Minibinder mutations at the surface of an Acinetobacter LprI domain

The binder covers a mostly helical surface, where leucines and aromatic rings lie among charged, largely acidic side chains. This surface belongs to a lysozyme inhibitor LprI N-terminal domain-containing protein from Acinetobacter, and the 64-residue minibinder meets it with its second and third helices.

Target sequence: MKKAFVLIGLFISSHCFATYNQDFEKEYLRILDGSTEKLLKEHEFNESYKGQELSEAEWKEAKKIQCDGMKAEFAFYQLVTSRFDEFVAYQKQNNLEMVYDESRYIQEFTNLKKMMSDPENECN

Starting binder: GLEEFYKIAETIEDPEDKKIYLKLIEILGILLDAYEKGEIPDEPVQLFKVAMEHVELRAAKRQQ

Predicted complex (target, then binder):
């Protein structure tokens, strides 16, 4: 049993296929490059001072490294929540799994924004 | 576990990407251990895996 309407419906269905802008990919990769650099810097700092008491200057550096990581996380969540359909399309095109649904990404970003806006947050 | 990530690291030709990826595997092991002990939530682990996926794709792109 063959119907021309079914074939048209399939093309319409494929027309709803999610895509991403090349601009999204460039921003995403830039943010991830920066995040990777900050993760490595934090690891190197922790290894250099493993088991040691930190001086006041070293404590300030540790705090800066922590704050830089938090800002990188903010940039990640801001991009993926504001352009979620493009994030999903990027993941699918690269055969990557979505570990969270959209509401969970929004929840994590909300939690991060609340923490960063706290007057007692030393990274303001 | 981590065995699959070490196998991926072996396929990385760029020496700097390979070095970075191996360090990320070490850190992931620490985060997974803390997560399994209930010391941290899953979100830091998942974010870290995003960084590893990024290095995998970047390394693969450089080898084309």
């Amino acid at each position: 049993m063959k119907k021309a309407f079914v074939l048209i419906g399939l093309f319409i269905s494929s027309h709803c296929f999610a895509t991403y802008n090349q601009d999204f990919e460039k921003e995403y990769l830039r943010i991830l490059d920066g995040s990777t650099e900050k993760l490595l810097k934090e690891h190197e700092f922790n290894e250099s001072y493993k088991g040691q008491e930190l001086s006041e200057a070293e404590w300030k550096e540790a705090k800066k490294i922590q704050c830089d990581g938090m800002k990188a996380e903010f940039a990640f969540y801001q991009l993926v929540t504001s352009r979620f359909d493009e994030f999903v399309a990027y993941q699918k095109q690269n055969n990557l799994e979505m570990v969270y649904d959209e509401s969970r990404y929004i929840q994590e970003f909300t939690n991060l924004k609340k923490m960063m806006s706290d007057p007692e947050n030393e990274c303001n | 576990g981590l065995e699959e990530f070490y196998k991926i690291a072996e396929t990385i030709e760029d020496p700097e990407d390979k070095k970075i990826y191996l360090k990320l595997i070490e850190i992931l092991g620490i985060l997974l251990d803390a997560y399994e002990k209930g010391e941290i939530p899953d979100e830091p682990v998942q974010l870290f895996k995003v960084a590893m996926e990024h290095v995998e794709l970047r390394a693969a792109k450089r080898q084309q």

All structures here are computed, so every effect on binding is a prediction rather than a measurement. Each round makes one mutation in the parent, the best binder so far, which changes only when a variant outperforms it.

Round 1. Binder R58, on helix 3, forms a salt bridge with target D33. What does R58L do?

Prediction: It is strongly disfavored by the calculation, and no reliable binding pose emerges. Leucine probably leaves the aspartate without a polar partner.

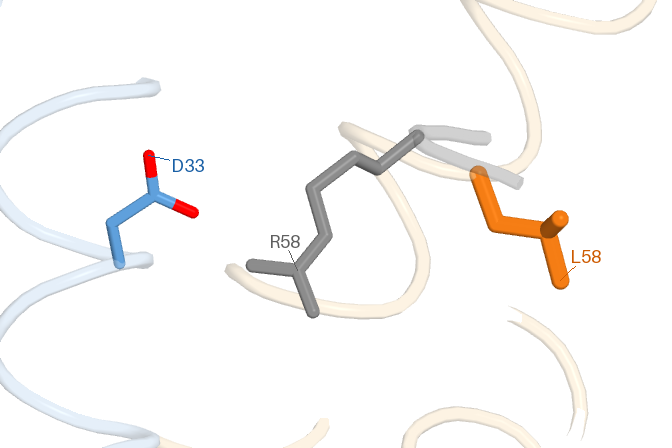
R58L overlaid on the parent's pose near target D33, with the old side chain gray, the new one orange and target residues blue. These views use one predicted model apiece and draw its polar contacts as dashes; a bond that most other predictions lack is treated as absent in the text.

Round 2. Binder D42, on helix 3, hydrogen-bonds to target Y100 and pairs with target R104. How does D42K fare?

Prediction: It underperforms badly in silico. The binder's placement becomes uncertain, plausibly because an attraction to R104 turns into repulsion.

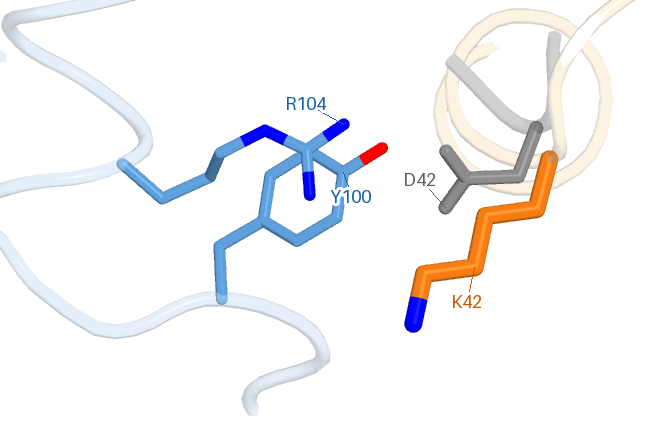
D42K overlaid on the parent's pose, with target Y100 and R104.

Round 3. Late in helix 3, binder K61 makes a salt bridge with target E25. What follows from K61G?

Prediction: Affinity is expected to fall sharply, with no dependable complex modeled. Glycine removes the charge and may also fray the helix.

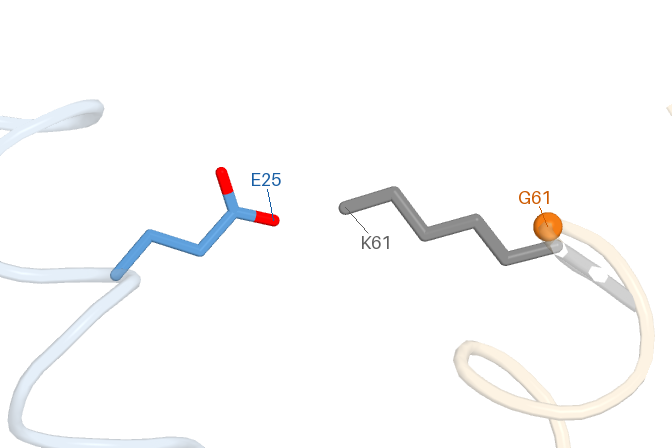
K61G beside target E25.

Round 4. Binder E43, on helix 3, hydrogen-bonds to target Y77 and lies close to the like charges of target E73 and E108. How does E43Q compare?

Prediction: The calculation disfavors it. Glutamine hydrogen-bonds to both E73 and Y77 and still rests against E108, so the contacts do not explain the loss.

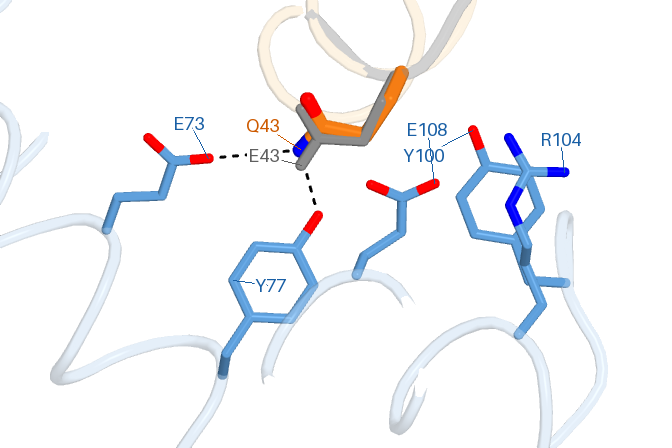
E43Q among target E73, Y77, Y100, R104 and E108.

Round 5. Binder L24, on helix 2, only grazes target T36 and L40. What happens with L24E?

Prediction: The variant underperforms by a wide margin in silico and has no well-defined pose. A charge may be costly beside L40, or may disturb the binder's own packing.

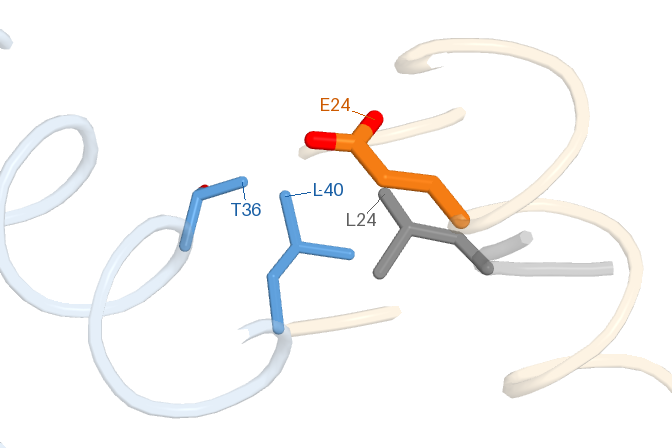
L24E overlaid on the parent's pose, with target T36 and L40.

Round 6. What does R58N do at the binder arginine that pairs with target D33?

Prediction: It is expected to reduce affinity, though less than leucine does. Asparagine scarcely reaches D33, suggesting that polarity only partly substitutes for arginine's length and charge.

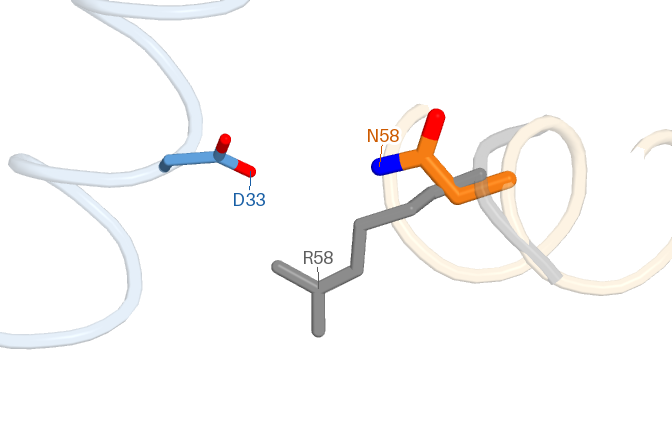
R58N beside target D33.

Round 7. Binder I27, on helix 2, rests against target H43. How does I27V fare?

Prediction: It is favored by the calculation and joins the parent. Valine, one carbon smaller, still meets H43. It may fit more easily, but the contacts show no clear cause.

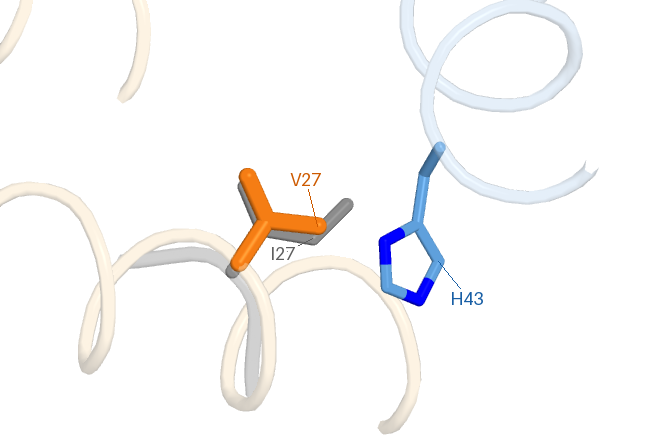
I27V beside target H43.

Round 8. Binder E43 hydrogen-bonds to target Y77 and leans on target E108. What is the effect of E43H?

Prediction: A large drop in affinity is expected. Histidine bonds to target E73 and touches Y77 and E108, but the hydrogen bond to Y77 disappears and packing changes elsewhere. The ring may be unable to reproduce glutamate's bonding geometry.

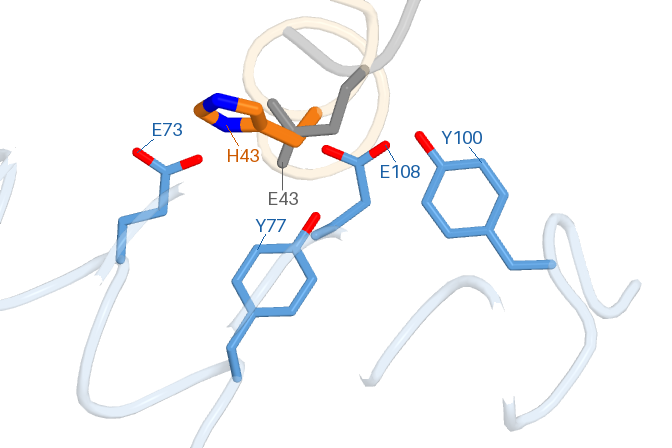
E43H among target E73, Y77, Y100 and E108.

Round 9. Binder L47, on helix 3, lies against target E73, F76 and Y77. What does L47R do?

Prediction: It outperforms the parent in silico and is carried forward with V27. Arginine stays against E73 and adds a salt bridge to it, so its charge probably suits this acidic patch.

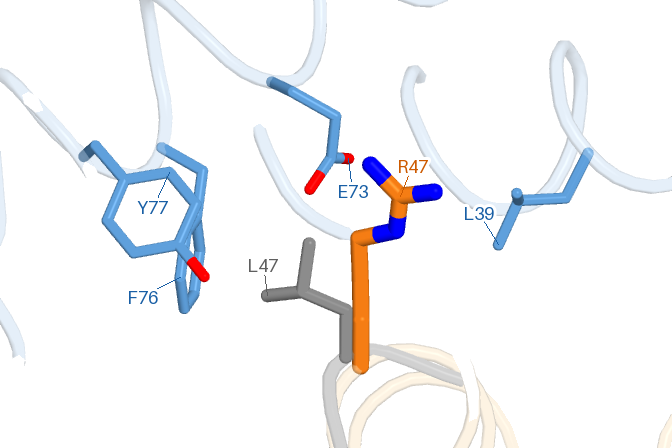
L47R with target L39, E73, F76 and Y77.

Round 10. Binder H54, on helix 3, nestles against target L29, L32 and D33, hydrogen-bonding to the last. How does H54M compare?

Prediction: The calculation heavily disfavors it and yields no convincing pose. Methionine could cover the leucines, but likely cannot replace the bond to D33.

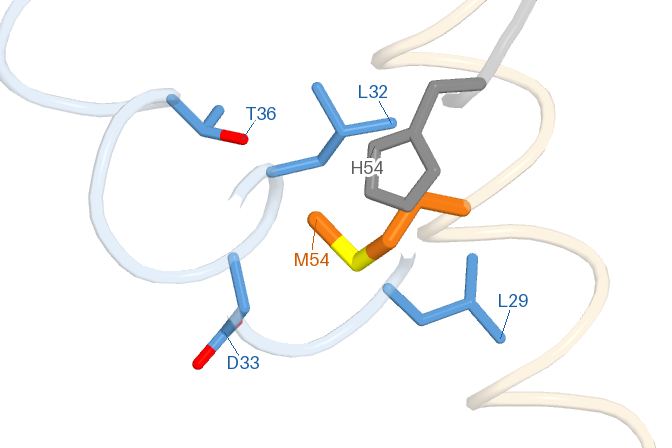
H54M with target L29, L32, D33 and T36.

Round 11. What happens when D42W replaces the binder aspartate linked to target Y100 and R104?

Prediction: It is expected to reduce affinity greatly. Tryptophan loses both links and merely brushes target V99. The bonds from binder K23 to target E44 and from binder E43 to target Y77 also vanish, suggesting that its bulk unsettles the wider interface.

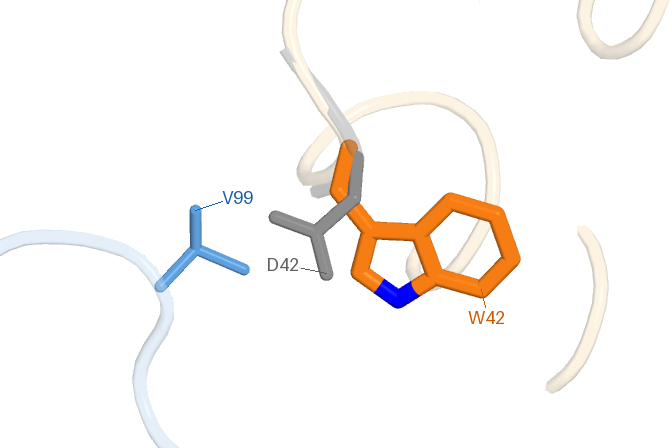
D42W near target V99, with the parent overlaid on the new pose.

Round 12. Binder H54 touches target L29 and L32 while bonding to target D33. What follows from H54R?

Prediction: It underperforms severely in silico. Arginine touches L29 and forms a salt bridge with D33, but the binder shifts and its D42 loses target Y100 and R104. Accommodating the longer side chain seems to cost more than it gains.

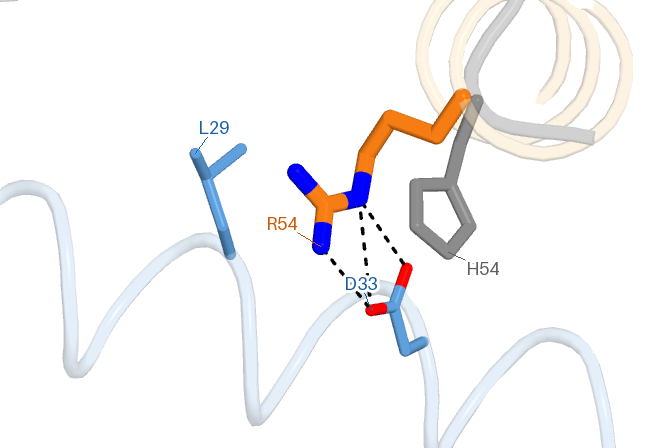
H54R near target L29 and D33, with the parent overlaid on the new pose.

Round 13. Binder E43 bonds to target Y77 close to target E73 and E108. How does E43L fare?

Prediction: It is strongly disfavored by the calculation. Leucine contacts target Y100 and E108, but its side chain cannot hydrogen-bond, a probable handicap in these polar surroundings.

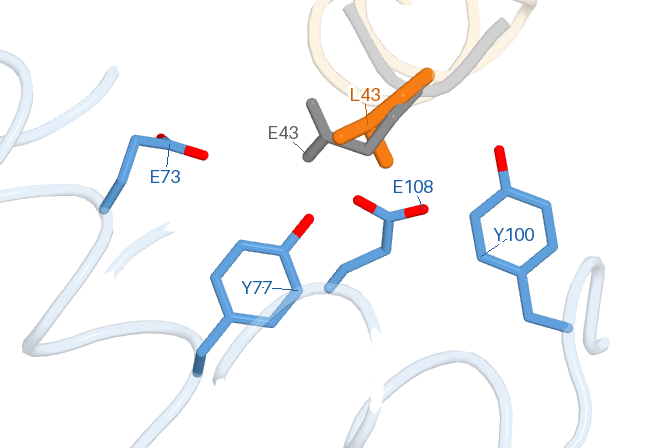
E43L among target E73, Y77, Y100 and E108.

Round 14. In the current parent, binder V50 on helix 3 lightly touches target Y28, L32 and F76. What does V50L do?

Prediction: It underperforms in silico, even though leucine packs more fully against L32 and F76. Crowding is possible, but the contacts leave the result unexplained.

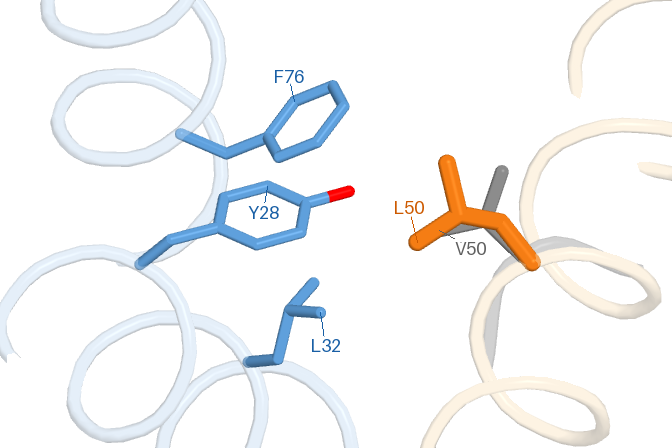
V50L with target Y28, L32 and F76.

Round 15. Binder D42 engages target Y100 and R104. What is the effect of D42E?

Prediction: Affinity is expected to drop steeply. Glutamate keeps the R104 salt bridge but loses the Y100 hydrogen bond, and binder K23 parts from target E44. The position appears to need aspartate's length as well as its charge.

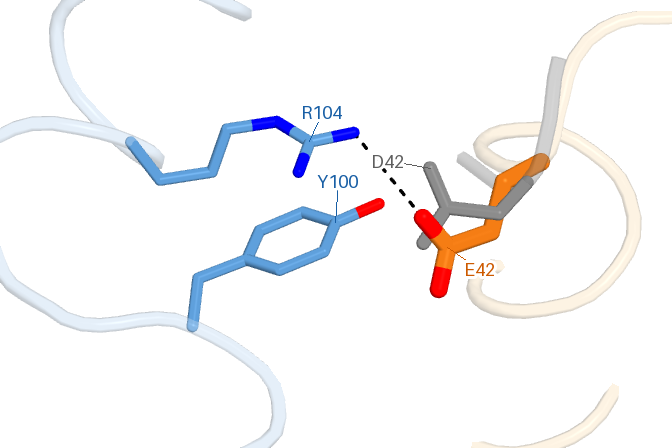
D42E with target Y100 and R104.

Round 16. Binder A51, on helix 3, makes only glancing contact with target T36. How does A51L compare?

Prediction: It is expected to enhance affinity, and joins V27 and R47 in the parent. Leucine settles against target S35, probably filling space that alanine leaves open, although binder H54 loses its packing against target D33.

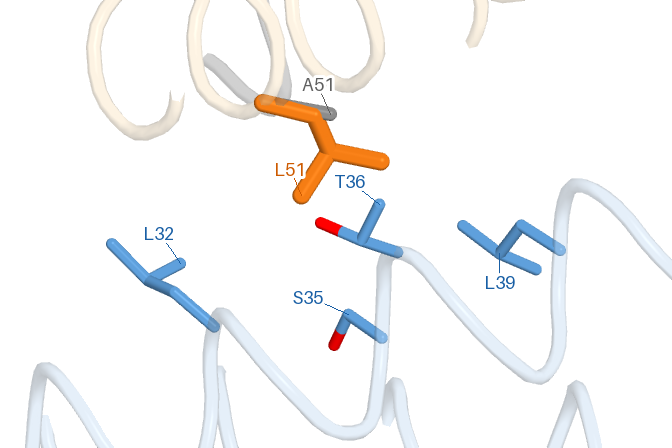
A51L with target L32, S35, T36 and L39.

Round 17. Binder H54 still contacts target L29 and L32 and hydrogen-bonds to target D33. What does H54R do in this parent?

Prediction: The calculation again strongly disfavors it. Arginine now touches target L32 and F76 and pairs with target E73. The pose moves and binder D42 again loses both partners, suggesting that a new salt bridge cannot make up for the displacement.

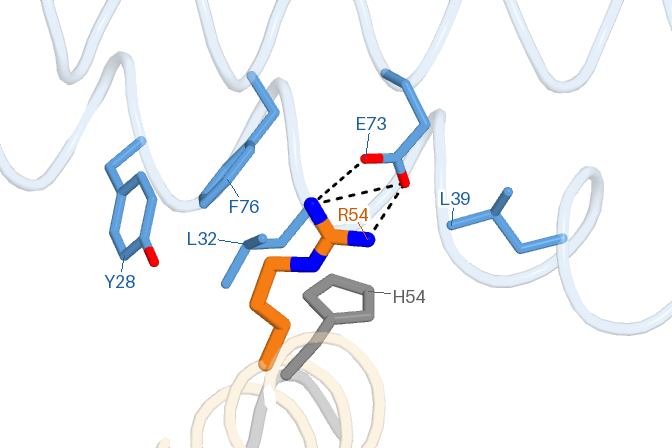
H54R near target L32, E73 and F76, with the parent overlaid on the new pose.

Round 18. Binder R62, near the end of helix 3, has no consistent contact with the target. What happens with R62K?

Prediction: Computed binding is essentially unchanged, and the parent stays. Lysine finds no lasting partner either, which likely explains why the swap matters little.

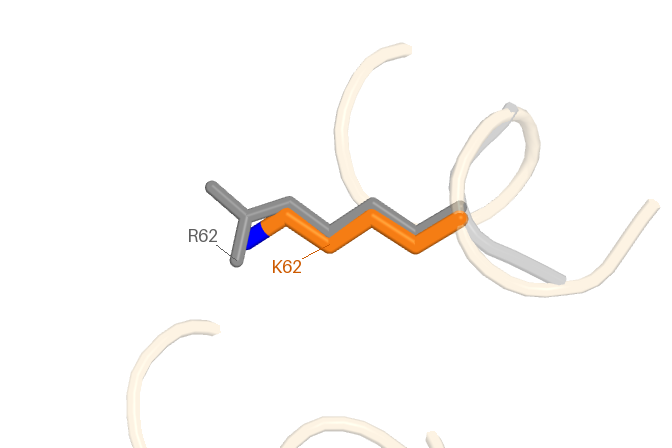
R62K, with no target residue near enough to draw.

Round 19. Binder E43 bonds to target Y77 beside the acidic target residues E73 and E108. How does E43R fare?

Prediction: It underperforms markedly in silico, and the binder cannot be placed reliably. Despite its complementary charge, arginine may be too long to preserve the fit around Y77.

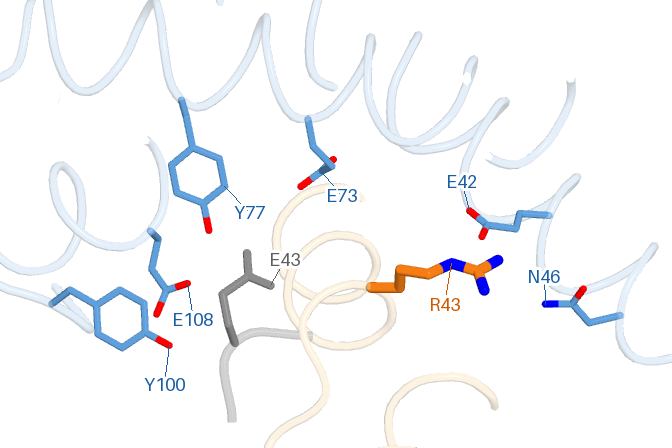
E43R overlaid on the parent's pose, with target E73, Y77, Y100 and E108 among the residues shown.

The best design overall carries I27V, L47R and A51L, and far outperforms the starting binder in silico.

Final binder: GLEEFYKIAETIEDPEDKKIYLKLIEVLGILLDAYEKGEIPDEPVQRFKVLMEHVELRAAKRQQ

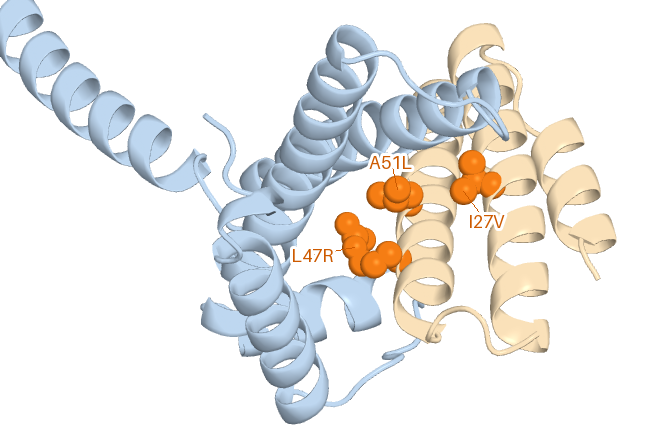
The final complex, with the target pale blue, the binder pale orange and the side chains changed by I27V, L47R and A51L as orange spheres.

The predictions favor a binder whose helix 3 carries closely fitted polar side chains: aspartate at 42 for target Y100 and R104, glutamate at 43 for target Y77, and arginine at 47 for target E73. Histidine at 54 lies against target L29 and L32 and shares target D33 with arginine at 58. Lysine is preferred to glycine at binder position 61, although its salt bridge is absent from the final model.

For nonpolar packing, the predictions favor leucine at binder position 51 against target S35 and, on helix 2, leucine at 24 against target L40 and valine at 27 against target H43. Binder F48, Q46, E53 and L57 also pack at the interface, but are untested here. In the binder, the calculations argue against enlarging V50 to leucine, putting an acid at 24, removing the charge at 58, or lengthening the side chains at 42 and 54. They also caution against replacing E43 merely because its neighbors are acidic, since every substitute tried there is predicted to bind less well.